The binder covers a patch of a DUF3088 domain-containing protein from Pseudodesulfovibrio, made up of β-strand residues, neighbouring helices and loops, and the N-terminus. The surface mixes hydrophobic side chains with charged ones. The binder is a 126-residue nanobody, numbered sequentially rather than by an antibody scheme.

Target: MKDILFLLRGDFTKDTIGPFYCPDCIALEGILSYFPELREKINVVYVDYDQPRKALVDVLGEENQSCPALVLANPAQAGGLGITVKKSQFRSFLDDQKDILHYLHQIHGTSRAAS

Starting binder: DVQLVESGGGLVQAGGSLRLSCAASGFRVGDYFMYWGRQAPGKGREWVSGIYWEEDLAAYASSVKGRFTISRDNAKNTLYLQMNNLKPEDTALYYCVKEDFVDDEDSYHKELYLYWGQGTQVTVSS

Predicted structure:
């Protein structure tokens, strides 16, 4: 059973204006580019900008459609990492890009951001 | 082929108990997130209970917590829902769901796919 990383698909338009990209998702795309083997360890799912975002709604419900989102296969692995774990319906998830990056570093050995 | 077959529904008096079964084939129940949902007549689908992989990682809707217990038997490849202290408002079609992630045509990302059973009817009389 694998974690699910939801990201916004490529560029998109808002109300016929654009193109835009998701600034919080781009850091995750960068990590996936540096550590491509991560795509074999987690399920990366892309959604389109316009709501409802069906895949997110199916897993986290209508109230939790933000990206990026990491749905935890094993919520216990997030314990003690100093990150905020949220619950929606029956799922635990992260919705803060920095928390997601920290989790991936701790659990999958990706690099940390230089500050 | 993925197949989910629910059984164990029926007519029961309020305060009674039922045990639902979801027999799975084409995959191992321990490898995927699975859950029970229900749908009462004229209402939307409601999440009831989900299980991650180990027997201690279960979650419940507040309306059923303390009364329902989800479990699985990996050897029989079956998901269970023990329903105790049933109430008329528990009357619904109960179904099990499997989440799956399928490679897109270029294997760059995944698509979420939900597999549903046909469901088993539970009717609780007052």
């Amino acid at each position: 059973m694998k974690d699910i990383l939801f990201l916004l698909r490529g560029d998109f338009t808002k109300d016929t204006i654009g193109p835009f990209y998701c600034p919080d998702c781009i850091a995750l795309e960068g990590i996936l580019s540096y550590f491509p083997e991560l795509r074999e360890k987690i399920n990366v799912v892309y959604v389109d900008y316009d709501q409802p975002r069906k895949a997110l709604v199916d897993v986290l419900g209508e109230e939790n459609q933000s990206c990026p989102a990491l749905v935890l296969a094993n919520p216990a692995q997030a314990g003690g990492l100093g990150i905020t774990v949220k619950k929606s319906q029956f799922r635990s998830f992260l919705d803060d890009q920095k928390d997601i990056l920290h989790y991936l570093h701790q659990i999958h050995g990706t690099s940390r951001a230089a500050s | 082929d993925v197949q989910l077959v629910e059984s164990g529904g029926g007519l029961v008096q309020a305060g009674g108990s039922l045990r639902l079964s979801c027999a799975a084939s084409g995959f191992r129940v321990g490898d995927y997130f699975m859950y029970w949902g229900r749908q009462a007549p004229g209402k939307g689908r409601e999440w009831v209970s989900g299980i991650y992989w180990e027997e201690d990682l279960a979650a419940y809707a507040s309306s059923v917590k303390g009364r329902f217990t989800i479990s699985r038997d990996n050897a029989k490849n079956t998901l269970y829902l023990q329903m105790n202290n049933l109430k008329p408002e528990d009357t619904a079609l109960y179904y099990c769901v499997k989440e799956d992630f399928v490679d897109d045509e270029d294997s760059y990302h995944k698509e979420l796919y939900l597999y549903w059973g046909q469901g088993t009817q539970v009717t609780v009389s007052s």

All structures and outcomes are computed, and none has been confirmed by experiment. Each variant is built on and compared with the template, the best design up to that point. Swaps are always in the binder.

## Variant 1: Y52R

With Y52R, predicted binding deteriorates. In CDR2, Y52 packs against target M1 and P75 and hydrogen bonds to the backbone of target F90. The arginine variant cannot be placed with confidence; a flexible cation may be a poor substitute for a ring near target R91.

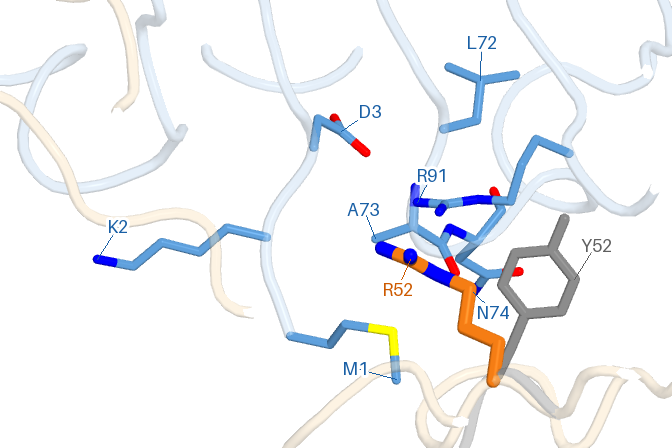
Y52R laid onto the template's pose near target M1, A73 and R91, with the old side chain gray, the new one orange and target residues blue. Each close-up shows one of several predicted models, with close polar atoms joined by dashes; the text goes by what most predictions agree on, which may be fewer bonds.

## Variant 2: H109S

Introducing H109S raises the binder's predicted affinity. Histidine and serine both rest against target Y46 at this CDR3 position, so the contacts do not explain the gain. The variant becomes the template.

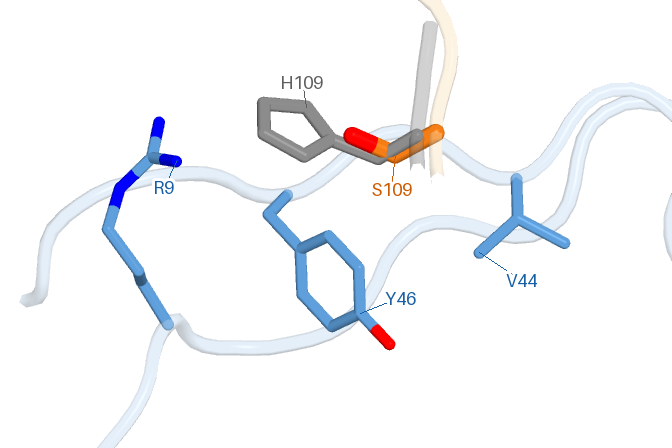
H109S beside target R9, V44 and Y46.

## Variant 3: L114M

Carrying L114M, the nanobody is predicted to bind more weakly. Either side chain lies against target D58 from CDR3. Methionine's greater flexibility may carry a cost, but no contact change shows why, and the swap is dropped.

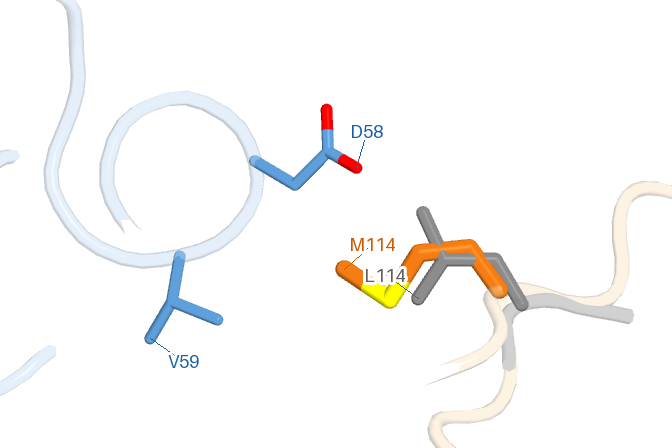
L114M near target D58 and V59.

## Variant 4: Y108L

Y108L makes modelled binding stronger. In CDR3, leucine keeps the backbone hydrogen bond and packing with target R39, but gives up tyrosine's additional hydrogen bond to R39 and its contact with target Y46. Binder S109 now hydrogen bonds to the Y46 backbone and binder K110 touches target V44, suggesting that the loop settles closer to the strand. The swap is kept.

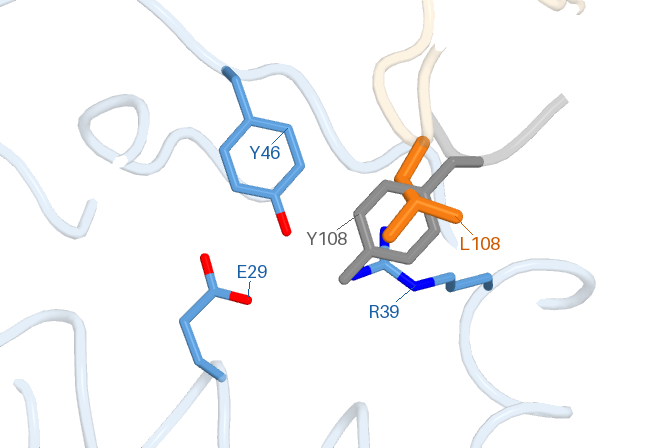
Y108L among target E29, R39 and Y46.

## Variant 5: K110Y and L114M

With K110Y and L114M, predicted binding falls below the template's. In CDR3, Y110 removes a positive charge near target K2 and keeps the backbone hydrogen bond to target V44, but loses packing against V44. M114 still meets target D58. Binder E111 gains a salt bridge to target R9 and binder L112 reaches target F6 and V45, while the S109 hydrogen bond disappears. The gains evidently do not compensate, and both swaps are dropped.

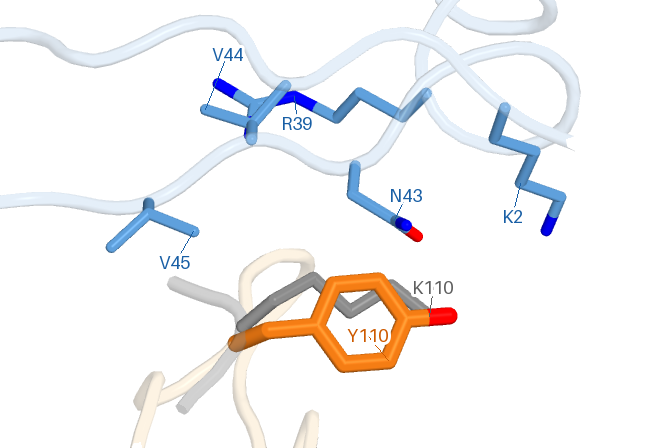
K110Y near target K2, N43 and V44.

## Variant 6: L114M

Introducing L114M alone into the current template sharply lowers predicted affinity. Contact with target D58 persists and binder Y35 gains a hydrogen bond to target R91, but binder S109 loses its bond to target Y46 and K110 its packing on target V44. A looser hold on the strand may explain the loss.

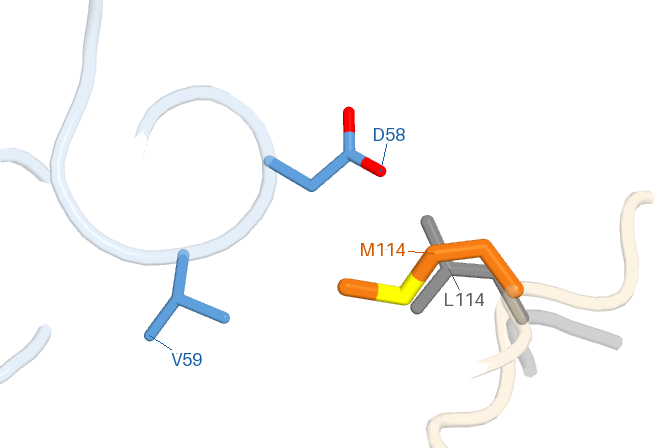
L114M beside target D58 and V59.

## Variant 7: F33I

Carrying F33I, the nanobody is expected to bind far more weakly. In CDR1, F33 touches target M1, F90 and R91, whereas isoleucine misses R91. Aromatic faces pair well with arginine, which may be why new packing between binder Y52 and target F90 fails to compensate.

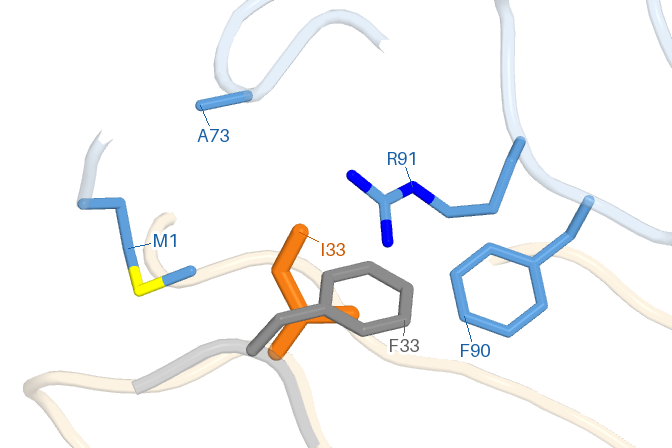
F33I among target M1, F90 and R91.

## Variant 8: Y113T

Y113T makes predicted binding weaker. Neither residue contacts the target steadily, so the cause is unclear; the tyrosine may support the shape of CDR3.

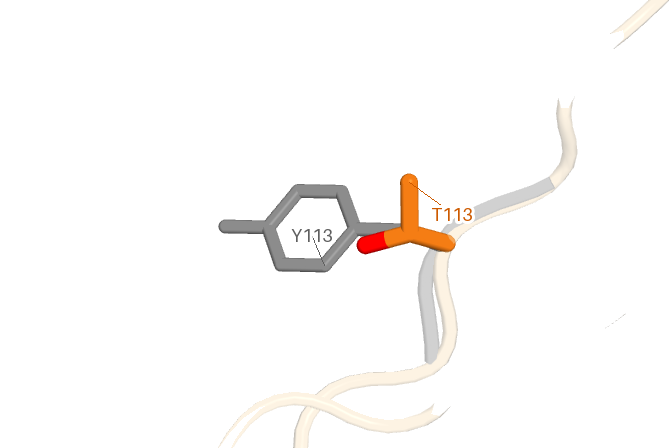
Y113T, with no target residue close enough to draw.

## Variant 9: V29F and L114M

With V29F and L114M, computed binding improves, and both are carried forward. Position 29 in CDR1 has no steady target contact before or after, and M114 stays on target D58. Binder W47, in the framework, exchanges packing on target Q89 for a hydrogen bond to the D58 backbone. Binder L112 gains target F6 and V45, while Y52 and S109 lose their bonds to the target backbone. Since L114M alone fares badly on the same template, F29 appears to make the difference indirectly, at least alongside M114.

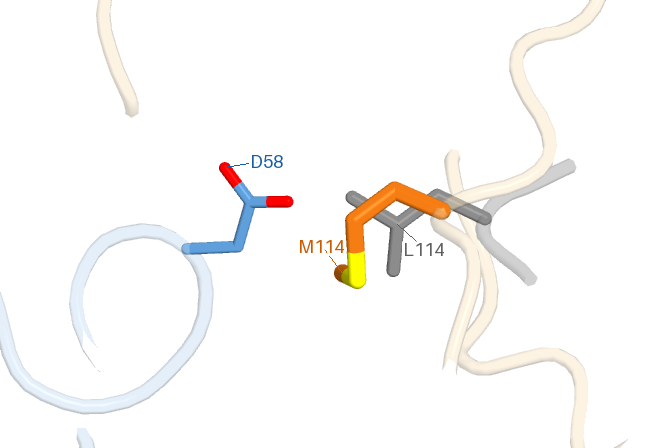
L114M beside target D58.

## Variant 10: G50D and L112E

Introducing G50D and L112E greatly lowers predicted affinity and leaves no reliable pose. In the template, G50 of CDR2 grazes target F90, and L112 of CDR3 nestles against target F6, V45 and A55. Each swap brings a carboxylate toward nonpolar surface, where shedding water is costly, so either could be responsible.

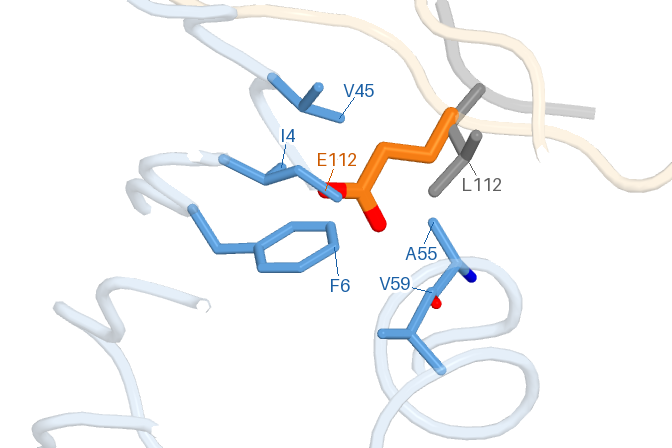
L112E laid onto the template's pose near target F6, V45 and A55.

## Variant 11: Y52F and E99W

Carrying Y52F and E99W, the nanobody is predicted to bind far more weakly, and its placement becomes uncertain. Template Y52 lies against target A73 and P75 and hydrogen bonds to the target S92 backbone, while E99 in CDR3 forms a salt bridge with target R91. The swaps remove the hydroxyl and the charge together, so their costs cannot be separated.

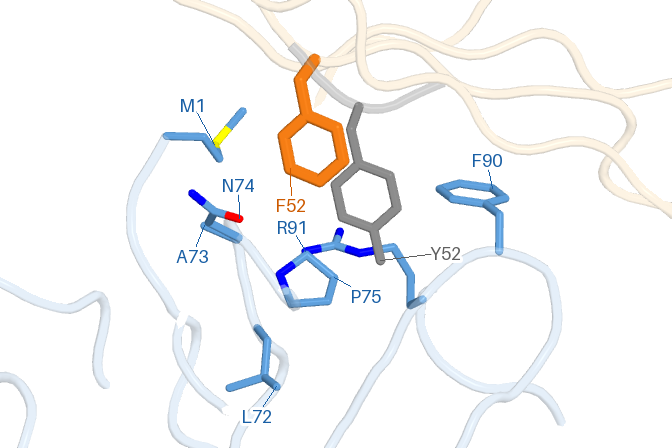
Y52F near target A73, P75, F90 and R91.

## Variant 12: S109A and K110V

S109A and K110V leave modelled binding about the same, and the template stands. A109 still touches target Y46, and V110 keeps both the packing on target N43 and the backbone hydrogen bond to target V44. Main-chain pairing needs no lysine, which probably explains the tolerance.

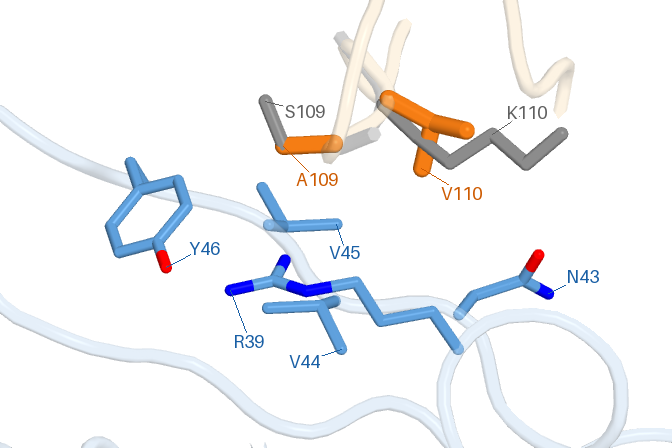
S109A and K110V along target N43, V44 and Y46.

## Variant 13: S109T and L112I

With S109T and L112I, predicted binding deteriorates. T109 retains target Y46, but I112 reaches only target V45 and A55, missing F6, and binder F33 loses target M1. Isoleucine's earlier branch point may fit this patch less well, although neither swap is tested alone.

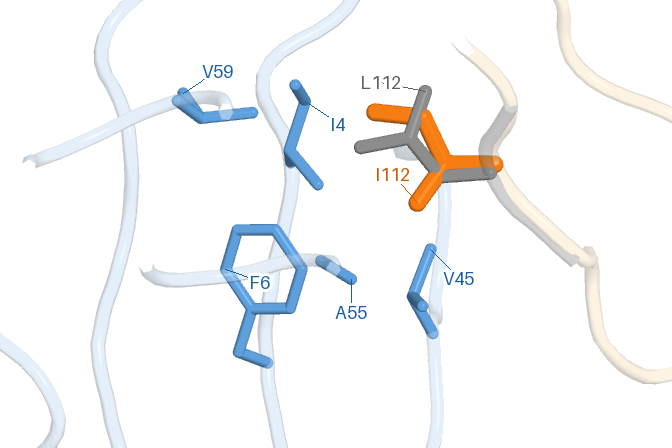
L112I near target F6, V45 and A55.

## Variant 14: W53A and S109H

Introducing W53A and S109H raises predicted affinity, and both enter the template. In CDR2, alanine touches target M1 as tryptophan did, and binder Y52 now reaches M1 too. The restored H109 stays on target Y46, while binder K110 hydrogen bonds to target N43 and pairs with the Y46 backbone. Neither swap can be credited alone, but serine's earlier advantage may depend on its surroundings.

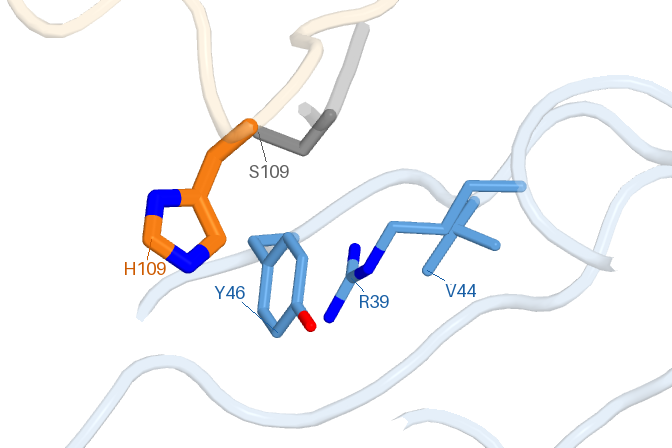
S109H near target R39, V44 and Y46.

## Variant 15: L57Y and K110G

Carrying L57Y and K110G, the nanobody is expected to bind more weakly. In CDR2, tyrosine loses leucine's contact with target P75. G110 loses the hydrogen bond to target N43, and its backbone partner shifts from target Y46 to V44. Despite new contacts, including one from binder Y52 to target R91, both Y52 and A53 leave target M1. Poorer CDR2 packing or a more flexible CDR3 could account for the result.

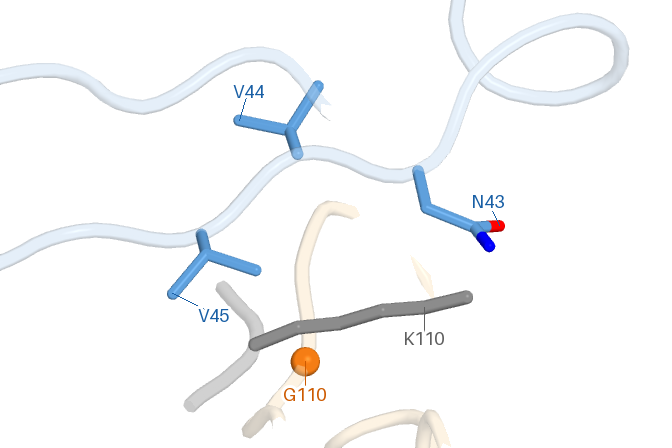
K110G beside target N43, V44 and V45.

## Variant 16: Y32V and Y52I

Y32V and Y52I make predicted binding much weaker. Position 32 in CDR1 only brushes target M1 with either residue. I52 keeps M1 but loses target A73, P75 and the hydrogen bond to the target S92 backbone. This makes position 52 the likelier cause, though the swaps are not separated.

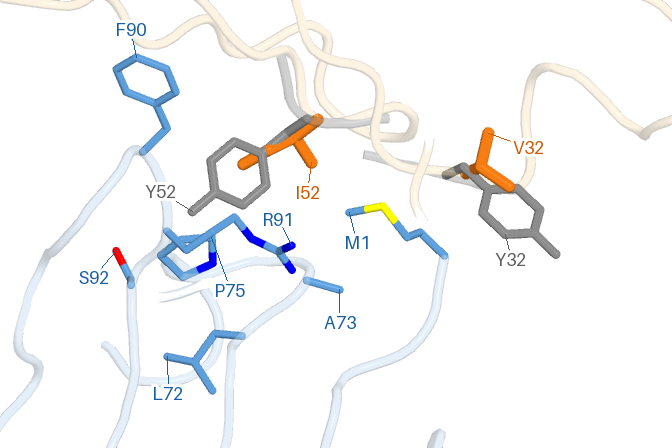
Y32V and Y52I near target M1, A73, P75 and S92.

## Variant 17: D100N

With D100N, computed binding holds steady, and the template is unchanged. This CDR3 position has no steady target contact with either residue. Binder F33 and Y52 lose target M1, and binder K110 approaches target K2, without evident cost.

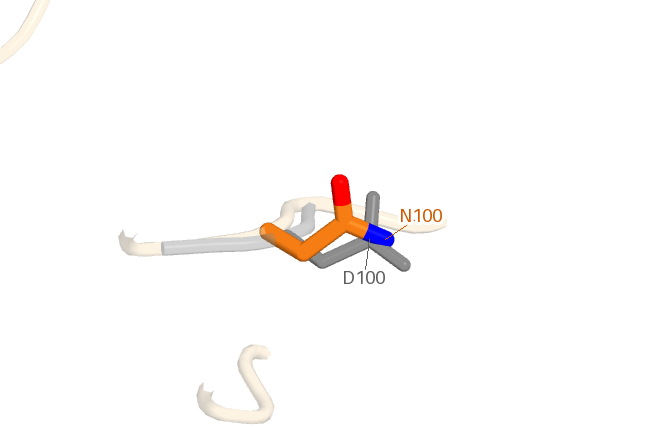
D100N, with no target residue within drawing range.

## Variant 18: A59V and F101H

Introducing A59V and F101H lowers predicted affinity considerably. In CDR2, valine touches target F90 as alanine did. In CDR3, H101 keeps target I4 and N43 but loses V45. Binder Y52 and A53 also leave target M1, and K110 loses its bond to N43. A polar ring may suit the I4 and V45 patch poorly, though crowding by valine cannot be excluded.

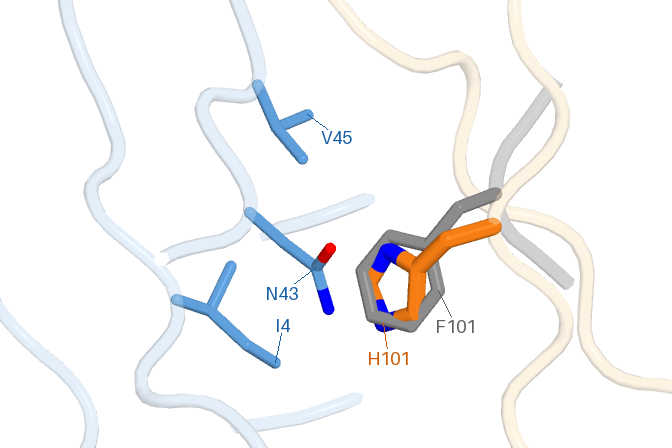
F101H against target I4, N43 and V45.

## The final design

The best design overall is variant 14, which differs from the start by V29F, W53A, Y108L and L114M. It is predicted to bind far better, with a confidently modelled interface.

Final binder: DVQLVESGGGLVQAGGSLRLSCAASGFRFGDYFMYWGRQAPGKGREWVSGIYAEEDLAAYASSVKGRFTISRDNAKNTLYLQMNNLKPEDTALYYCVKEDFVDDEDSLHKELYMYWGQGTQVTVSS

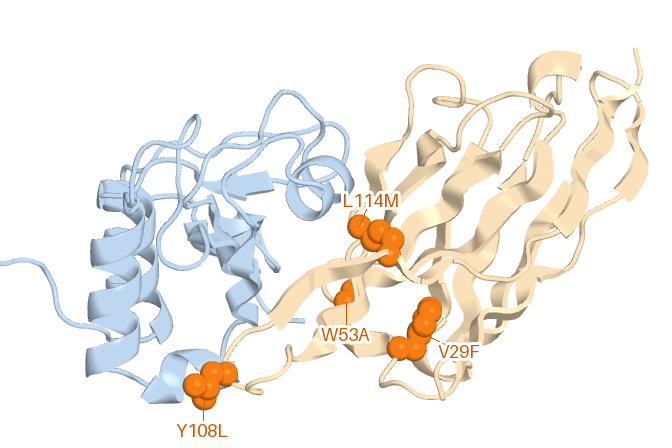
The final complex, with the target pale blue, the binder pale orange and side chains that differ from the start as orange spheres.

## What the target wants

Around target M1, P75, F90 and R91, the predictions favor an aromatic ring at binder position 33, tyrosine at 52 and, on evidence from paired swaps, leucine at 57, glutamate at 99 and small residues at 50 and 59. Binder W47 also packs against F90, though it is never varied.

On the strand side, they favor hydrophobic F101 and L112 against target I4, V45 and A55, leucine over tyrosine at 108, and backbone pairing through position 110. The side chains at 109 and 110 allow some latitude. Binder D104 and E111, both untested, form salt bridges with target R9.

The predictions argue against putting charged or polar groups on the hydrophobic patches, replacing Y52 or Y113, and introducing M114 without F29.